Designing a minibinder against a Neisseria cytidylyltransferase

This largely helical site sets nonpolar side chains right beside charged and amide groups. A binder has to cover the greasy surface while compensating any polar group that it cuts off from water. The target is 2-C-methyl-D-erythritol 4-phosphate cytidylyltransferase from Neisseria meningitidis serogroup C.

Target sequence: MKRKNIALIPAAGIGARFGADKPKQYVEIGSKTVLEHTIGIFERHEAVDLTVVVVSPEDTFADKVQTAFPQVRVWKNGGQTRAETVRNGVAKLLEIGLASADDNILVHDAARCCLPSEALTRLIEQAGNAAEGGILAISIADTLKRAEGGQISATVERTSLWQAQTPQLFRAGLLHRALAAENLDGITDEASAVEKLGIRPLLVQGDARNLKLTQPQDAYIVRLLLNAV

Starting binder: SNYTPEEATQLLIRLWGRARAEGREPEEVPAPARFPDIEPDSFEAADEGVYMRLDGKYYFLPA

Predicted complex (target, then binder):
Amino acid sequence: MKRKNIALIPAAGIGARFGADKPKQYVEIGSKTVLEHTIGIFERHEAVDLTVVVVSPEDTFADKVQTAFPQVRVWKNGGQTRAETVRNGVAKLLEIGLASADDNILVHDAARCCLPSEALTRLIEQAGNAAEGGILAISIADTLKRAEGGQISATVERTSLWQAQTPQLFRAGLLHRALAAENLDGITDEASAVEKLGIRPLLVQGDARNLKLTQPQDAYIVRLLLNAV
Amino acid sequence: SNYTPEEATQLLIRLWGRARAEGREPEEVPAPARFPDIEPDSFEAADEGVYMRLDGKYYFLPA
Repeated sequence: MKRKNIALIPAAGIGARFGADKPKQYVEIGSKTVLEHTIGIFERHEAVDLTVVVVSPEDTFADKVQTAFPQVRVWKNGGQTRAETVRNGVAKLLEIGLASADDNILVHDAARCCLPSEALTRLIEQAGNAAEGGILAISIADTLKRAEGGQISATVERTSLWQAQTPQLFRAGLLHRALAAENLDGITDEASAVEKLGIRPLLVQGDARNLKLTQPQDAYIVRLLLNAV
Repeated sequence: SNYTPEEATQLLIRLWGRARAEGREPEEVPAPARFPDIEPDSFEAADEGVYMRLDGKYYFLPA
């Protein structure tokens, strides 16, 4: 049987700091929201078999997504944290049989709407048949400093350091086990949960365009990147 | 231009990241004489920085 590639987009964060009225993934850039731009990346990619978006149970914005993408699954079973939201999405995929344990889950931040198709292809090609999975990442460009009390305490060696991105690709069974712990404290991404099982995911070359929109003014660079194609 | 599209994009991302880290926003500038025809939602790179056209206005991020 051919292994499926299922995109899972946790989008349950409220993002109140971005603007009073709506979460950041619902900010419009051109005629589409950030979330719609992100979904489109996976829906246009021929190697992605299914896209699932997990939103808050109280979400009032996601109905438009279903209209724009009738084939995308939108589930209102998000948790209190990103990690819980991902766990709930993977658990439901397995429970209802949309994924088997050996299928790939690609977890991707809703706010990363500039992911190049070639970077997604690299991840699927390089990690899609690896039991340990893999993540997109980029090397550190700038000198890193460690701070203590508002002062520099050291320059950190960066030669083997990488900045993690998404998607992060893991077999559904592995990811389900990794997120099954009662205490997910210290889990910042899917890779960190998998690492706690003693597994070492692959690093796959990412792309600097694959930035995360975190502040309102980031909409400007996202507009420029989306139009540059 | 002395910049390929890829080089211009990499410069934009780098200069944007620096401005954000420093708490600066791009400076609004007059339409640049050297790039009179920047398309809407587009940018041009030069040795002095990146010029951008957004919402009918021009902005600059210095190198």

The binder has 63 residues, so every residue numbered above 200 is the target's. Its first helix lies against target residues including R209, D218 and I221, while its first two strands meet Y220, R223, L224, N227 and A228. All structures, and the binding effects judged from them, are computed rather than measured. Each variant is made from and compared with the working design, the best so far.

1. What happens when R20H is made in the binder's first helix? Predicted affinity falls. R20 forms a salt bridge with target D218, hydrogen-bonds to T214 and rests against Q215. The shorter, mostly neutral histidine engages only Q215, and binder W16 also loses its contacts with Q217 and D218. Losing the charge pair probably contributes, and R20 stays.

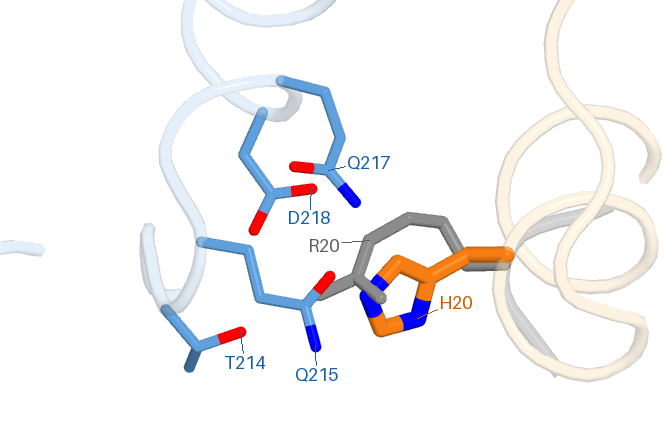
R20H near target T214, Q215, Q217 and D218, with the old side chain gray, the new one orange and target residues blue. Throughout, dashed lines are the polar contacts of just the one model drawn; a bond that most other predictions lack is treated as absent in the text.

2. How does P5A, early in the same helix, fare? It comes out ahead in the prediction and joins the working design. Neither proline nor alanine makes lasting contact with the target, so contacts do not explain the gain. Alanine may suit the local helix better.

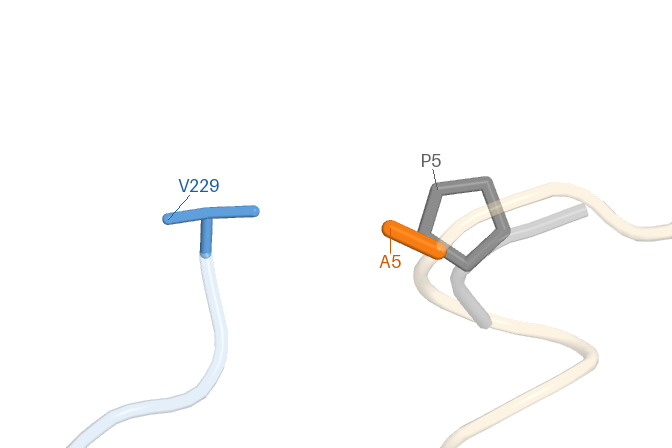
P5A, shown with target V229.

3. What do L12F and R20Q do together in the first helix? They are predicted to weaken binding greatly, and both are dropped. Beforehand, L12 fits against target I221 and L224, and R20 pairs with D218. Afterward, the binder cannot be placed reliably. Crowding by the ring, loss of the charge or both could be responsible.

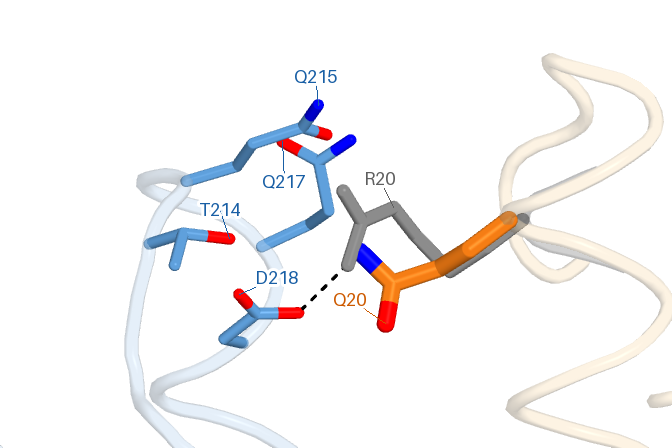
R20Q, one edit of the pair, with target T214, Q215, Q217 and D218.

4. What is the effect of F43L, on the first strand? The variant falls far behind in the prediction, so F43 remains. Phenylalanine spans target L224 and A228, whereas leucine reaches only L224. New contacts elsewhere, including binder P26 against Y220, do not rescue it. The broad, flat ring may fit here in a way that a branched side chain cannot.

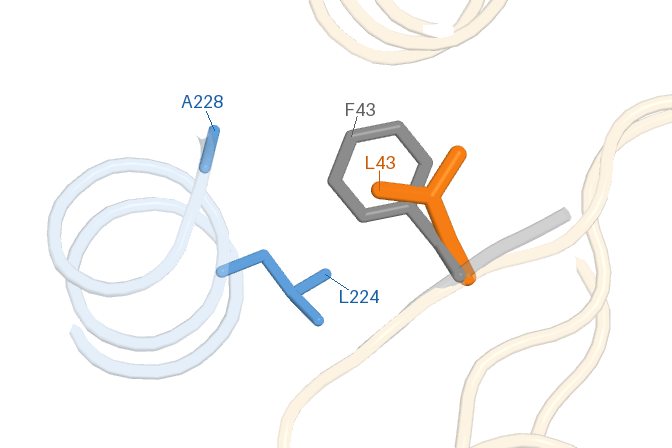
F43L beside target L224 and A228.

5. Does removing one carbon with I13V matter? It underperforms in silico, and I13 is retained. Both side chains reach from the first helix to target A208, R209 and L225, so the partners alone do not explain the loss. Valine may fill the space less snugly, and it generally favors helices less.

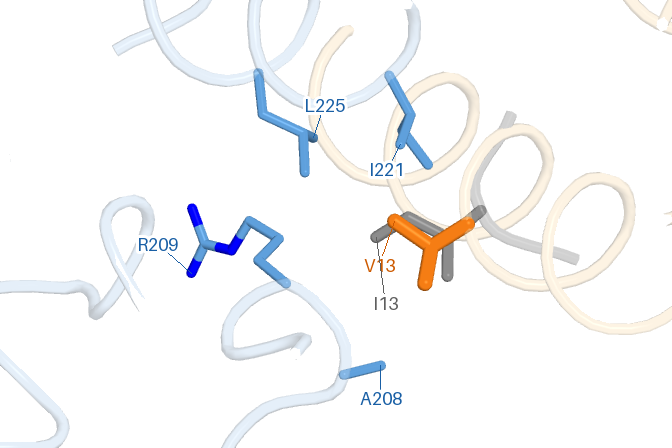
I13V among target A208, R209, I221 and L225.

6. What follows from D41Y, on the first strand? The predicted effect is negative, and the edit is discarded. Aspartate forms a salt bridge with target R223 and touches N227. Tyrosine still meets both but offers R223 an uncharged hydrogen-bond partner, probably a poorer match. Contacts also shift elsewhere, with binder I13 leaving L225 and F43 leaving A228.

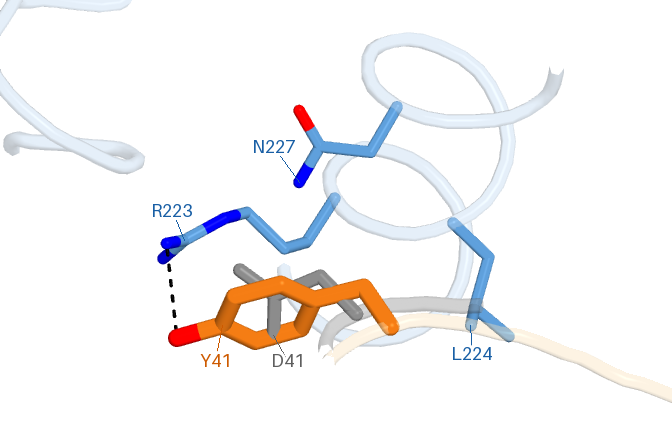
D41Y with target R223, L224 and N227.

7. How does the first helix respond to R20L? Predicted affinity falls sharply, so arginine stays. Leucine only grazes target Q215, Q217 and D218, and the salt bridge disappears. Together with R20H, this suggests that the polar patch favors a long, positive side chain. Histidine could at least hydrogen-bond, which may explain its smaller loss.

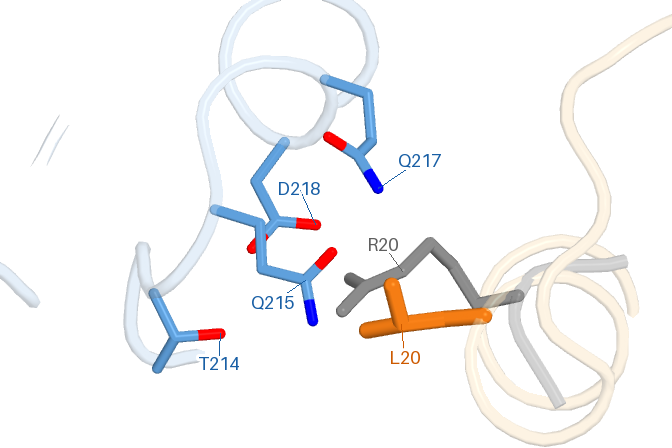
R20L near target T214, Q215, Q217 and D218.

8. What if F43N puts a small amide on the first strand? The variant comes out behind in the prediction and is set aside. Asparagine hardly reaches target L224 and misses A228, again suggesting that the ring's fit matters. The contacts do not explain why leucine, which keeps more packing, fares worse than asparagine.

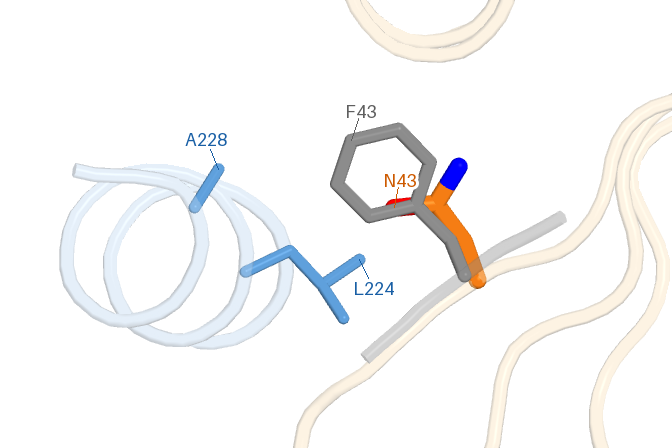
F43N beside target L224 and A228.

9. Does moving a side-chain branch with L54I change anything? The prediction is about level, and the working design keeps L54. From the second strand, either isomer lies against target Y220 and L224. Their similar nonpolar bulk apparently serves about equally well.

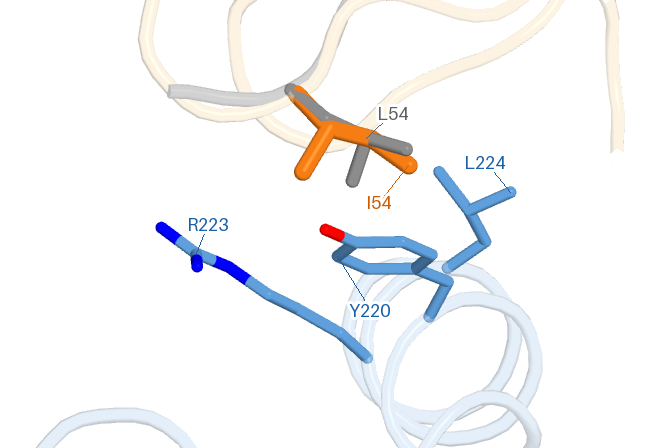
L54I with target Y220, R223 and L224.

10. What comes of pairing T9I in the first helix with V29I in a loop? The pair outperforms the working design in silico, and both edits are carried forward. I9 keeps threonine's contact with target R209 and adds A228, while binder E6 gains a salt bridge to R209. Position 29 has no persistent target contact before or after. The added nonpolar reach of I9 is a plausible cause, but neither edit is tested alone.

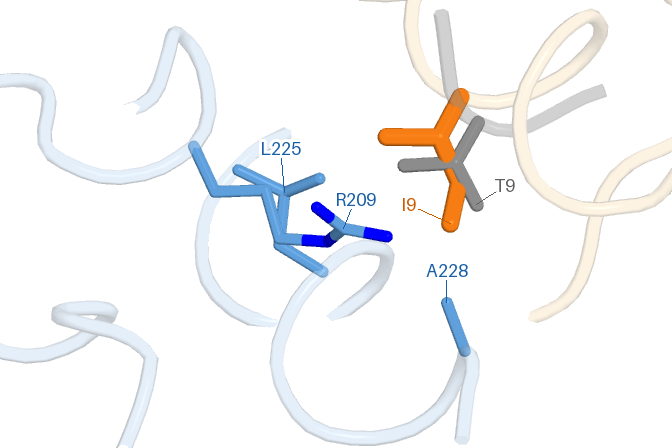
T9I, one edit of the pair, with target R209, L225 and A228.

11. How does M52S, on the second strand, turn out? It is predicted to strengthen binding and is adopted. Methionine touches only target L224, while serine keeps that contact and also meets Y220, forming a hydrogen bond with it. Binder P26 and L61 now reach Y220, and P40 gains a backbone hydrogen bond to N227, although W16 loses its bond to D218. The smaller side chain may let the binder settle around the target's tyrosine.

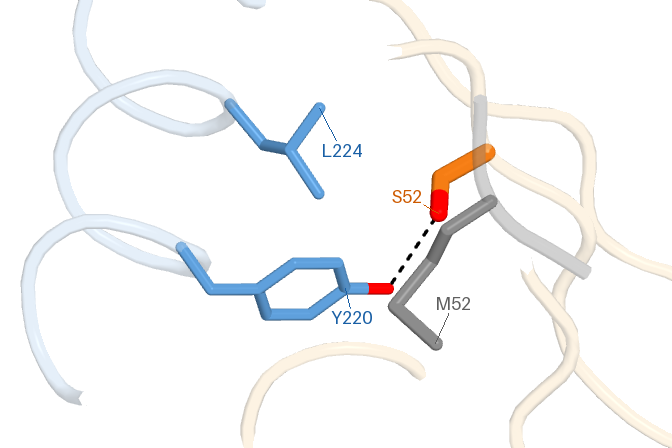
M52S beside target Y220 and L224.

12. What does L12W do in the first helix? The predicted effect is strongly negative, so L12 stays. Leucine sits against target I221 and L224, but with tryptophan no dependable binding arrangement emerges. The indole may be too large for the space. That reading also fits the variant containing L12F, though its second edit clouds the comparison.

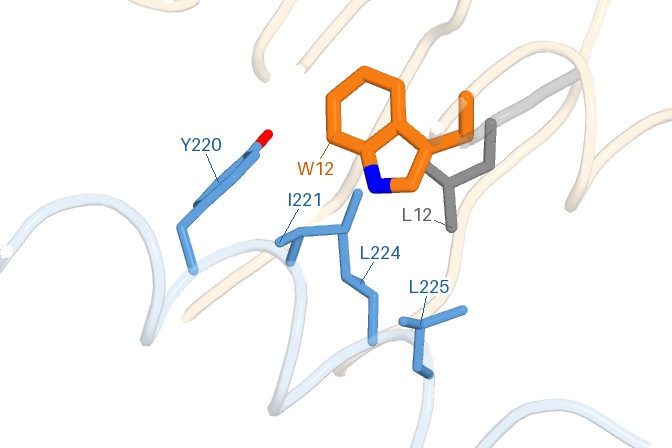
L12W with target Y220, I221, L224 and L225.

13. What about Y59R, on the third strand? It underperforms by a wide margin in silico and is rejected. Y59 has no stable contact with the target, yet replacing it leaves the binder's placement uncertain. Direct contacts cannot explain this. The tyrosine may support the binder's own fold, or the new charge may be poorly accommodated.

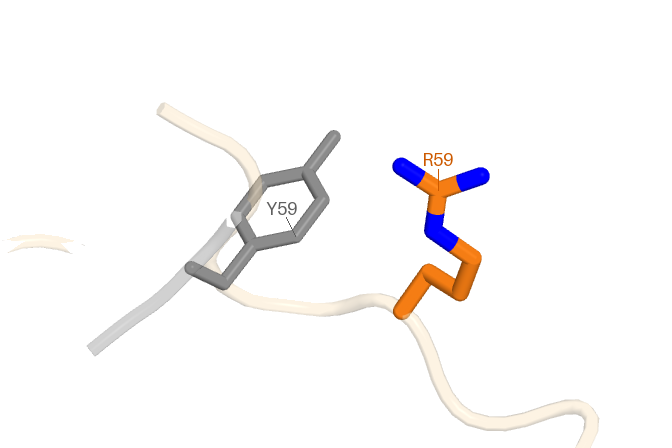
Y59R, with the old binder laid onto the new pose and no target residue close enough to draw.

14. What results from exchanging rings in the first helix with W16Y? Predicted affinity is essentially unchanged, and W16 remains. Tryptophan lies against target Q217, Y220 and I221. Tyrosine keeps the latter two contacts and hydrogen-bonds to the backbone of Q217 and D218 and to the D218 side chain. These bonds may offset the smaller ring.

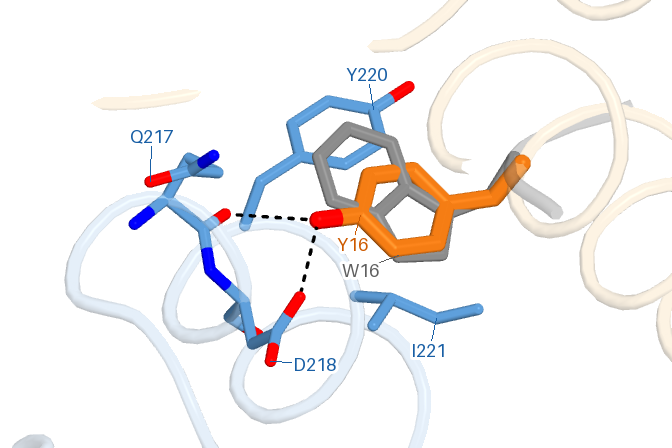
W16Y among target Q217, D218, Y220 and I221.

15. How does D41L, on the first strand, compare? It comes out far behind in the prediction, so D41 is kept. Leucine still touches target N227 but loses the backbone hydrogen bond there and the salt bridge to R223. The pairing of binder E6 with R209 also goes. As with D41Y, the missing charge probably matters, and leucine cannot even offer R223 a side-chain hydrogen bond.

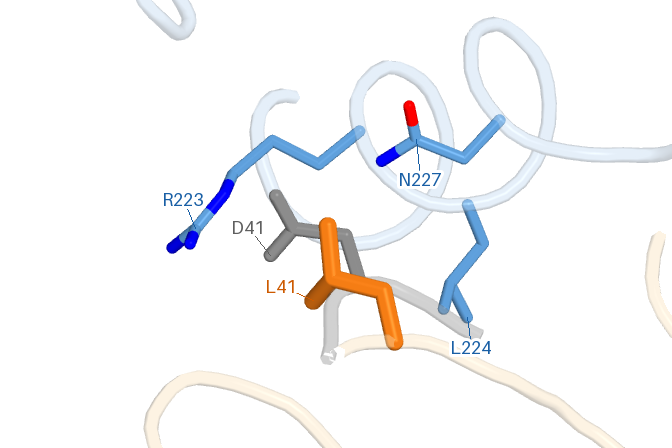
D41L with target R223, L224 and N227.

16. What happens when R34Q removes a charge from a binder loop? The predicted effect is neutral, and the edit is not taken up. Neither residue holds a contact with the target, which is consistent with this charge contributing little to the interface.

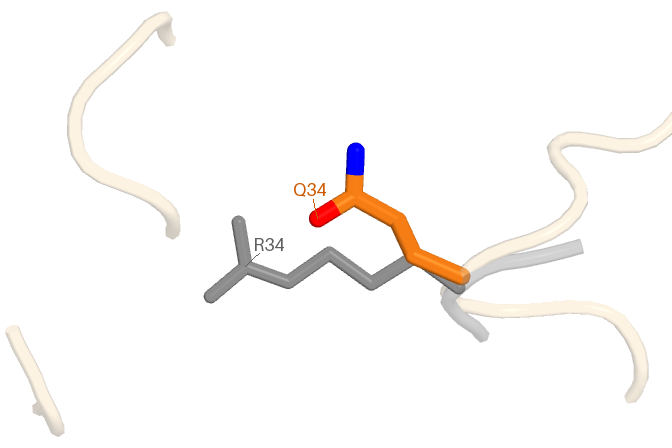
R34Q, with no target residue near enough to draw.

The best design carries P5A, T9I, V29I and M52S. It comes out far ahead of the start in the prediction, and its interface is modelled with confidence.

Final binder: SNYTAEEAIQLLIRLWGRARAEGREPEEIPAPARFPDIEPDSFEAADEGVYSRLDGKYYFLPA

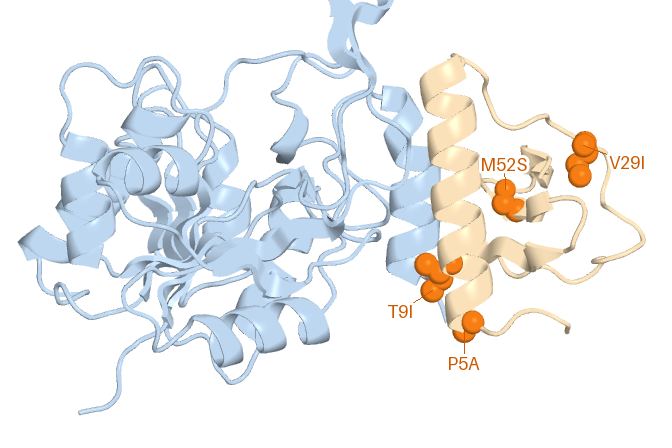
The whole final complex, with the target pale blue, the binder pale orange and side chains that differ from the start as orange spheres.

Against this target, the predictions favor closely fitted nonpolar packing flanked by complementary charges. On the binder's helix, that means L12 against target I221 and L224, I13 against A208, R209, I221 and L225, and either tryptophan or tyrosine at position 16. Alanine is preferred to proline at position 5, and I9 is favored together with I29. On the strands, target L224 is best covered by F43, with leucine or isoleucine at position 54, while a small serine at position 52 hydrogen-bonds to Y220.

Around this core, the predictions favor a positive R20 facing target D218 and a negative D41 facing R223. Binder E6 and D55 add salt bridges to R209 and R223, respectively, though neither is tested directly. The changes to avoid are neutral replacements at positions 20 and 41, a bulky ring at 12, smaller side chains at 13 and 43, and arginine in place of Y59, even though that tyrosine makes no regular contact with the target.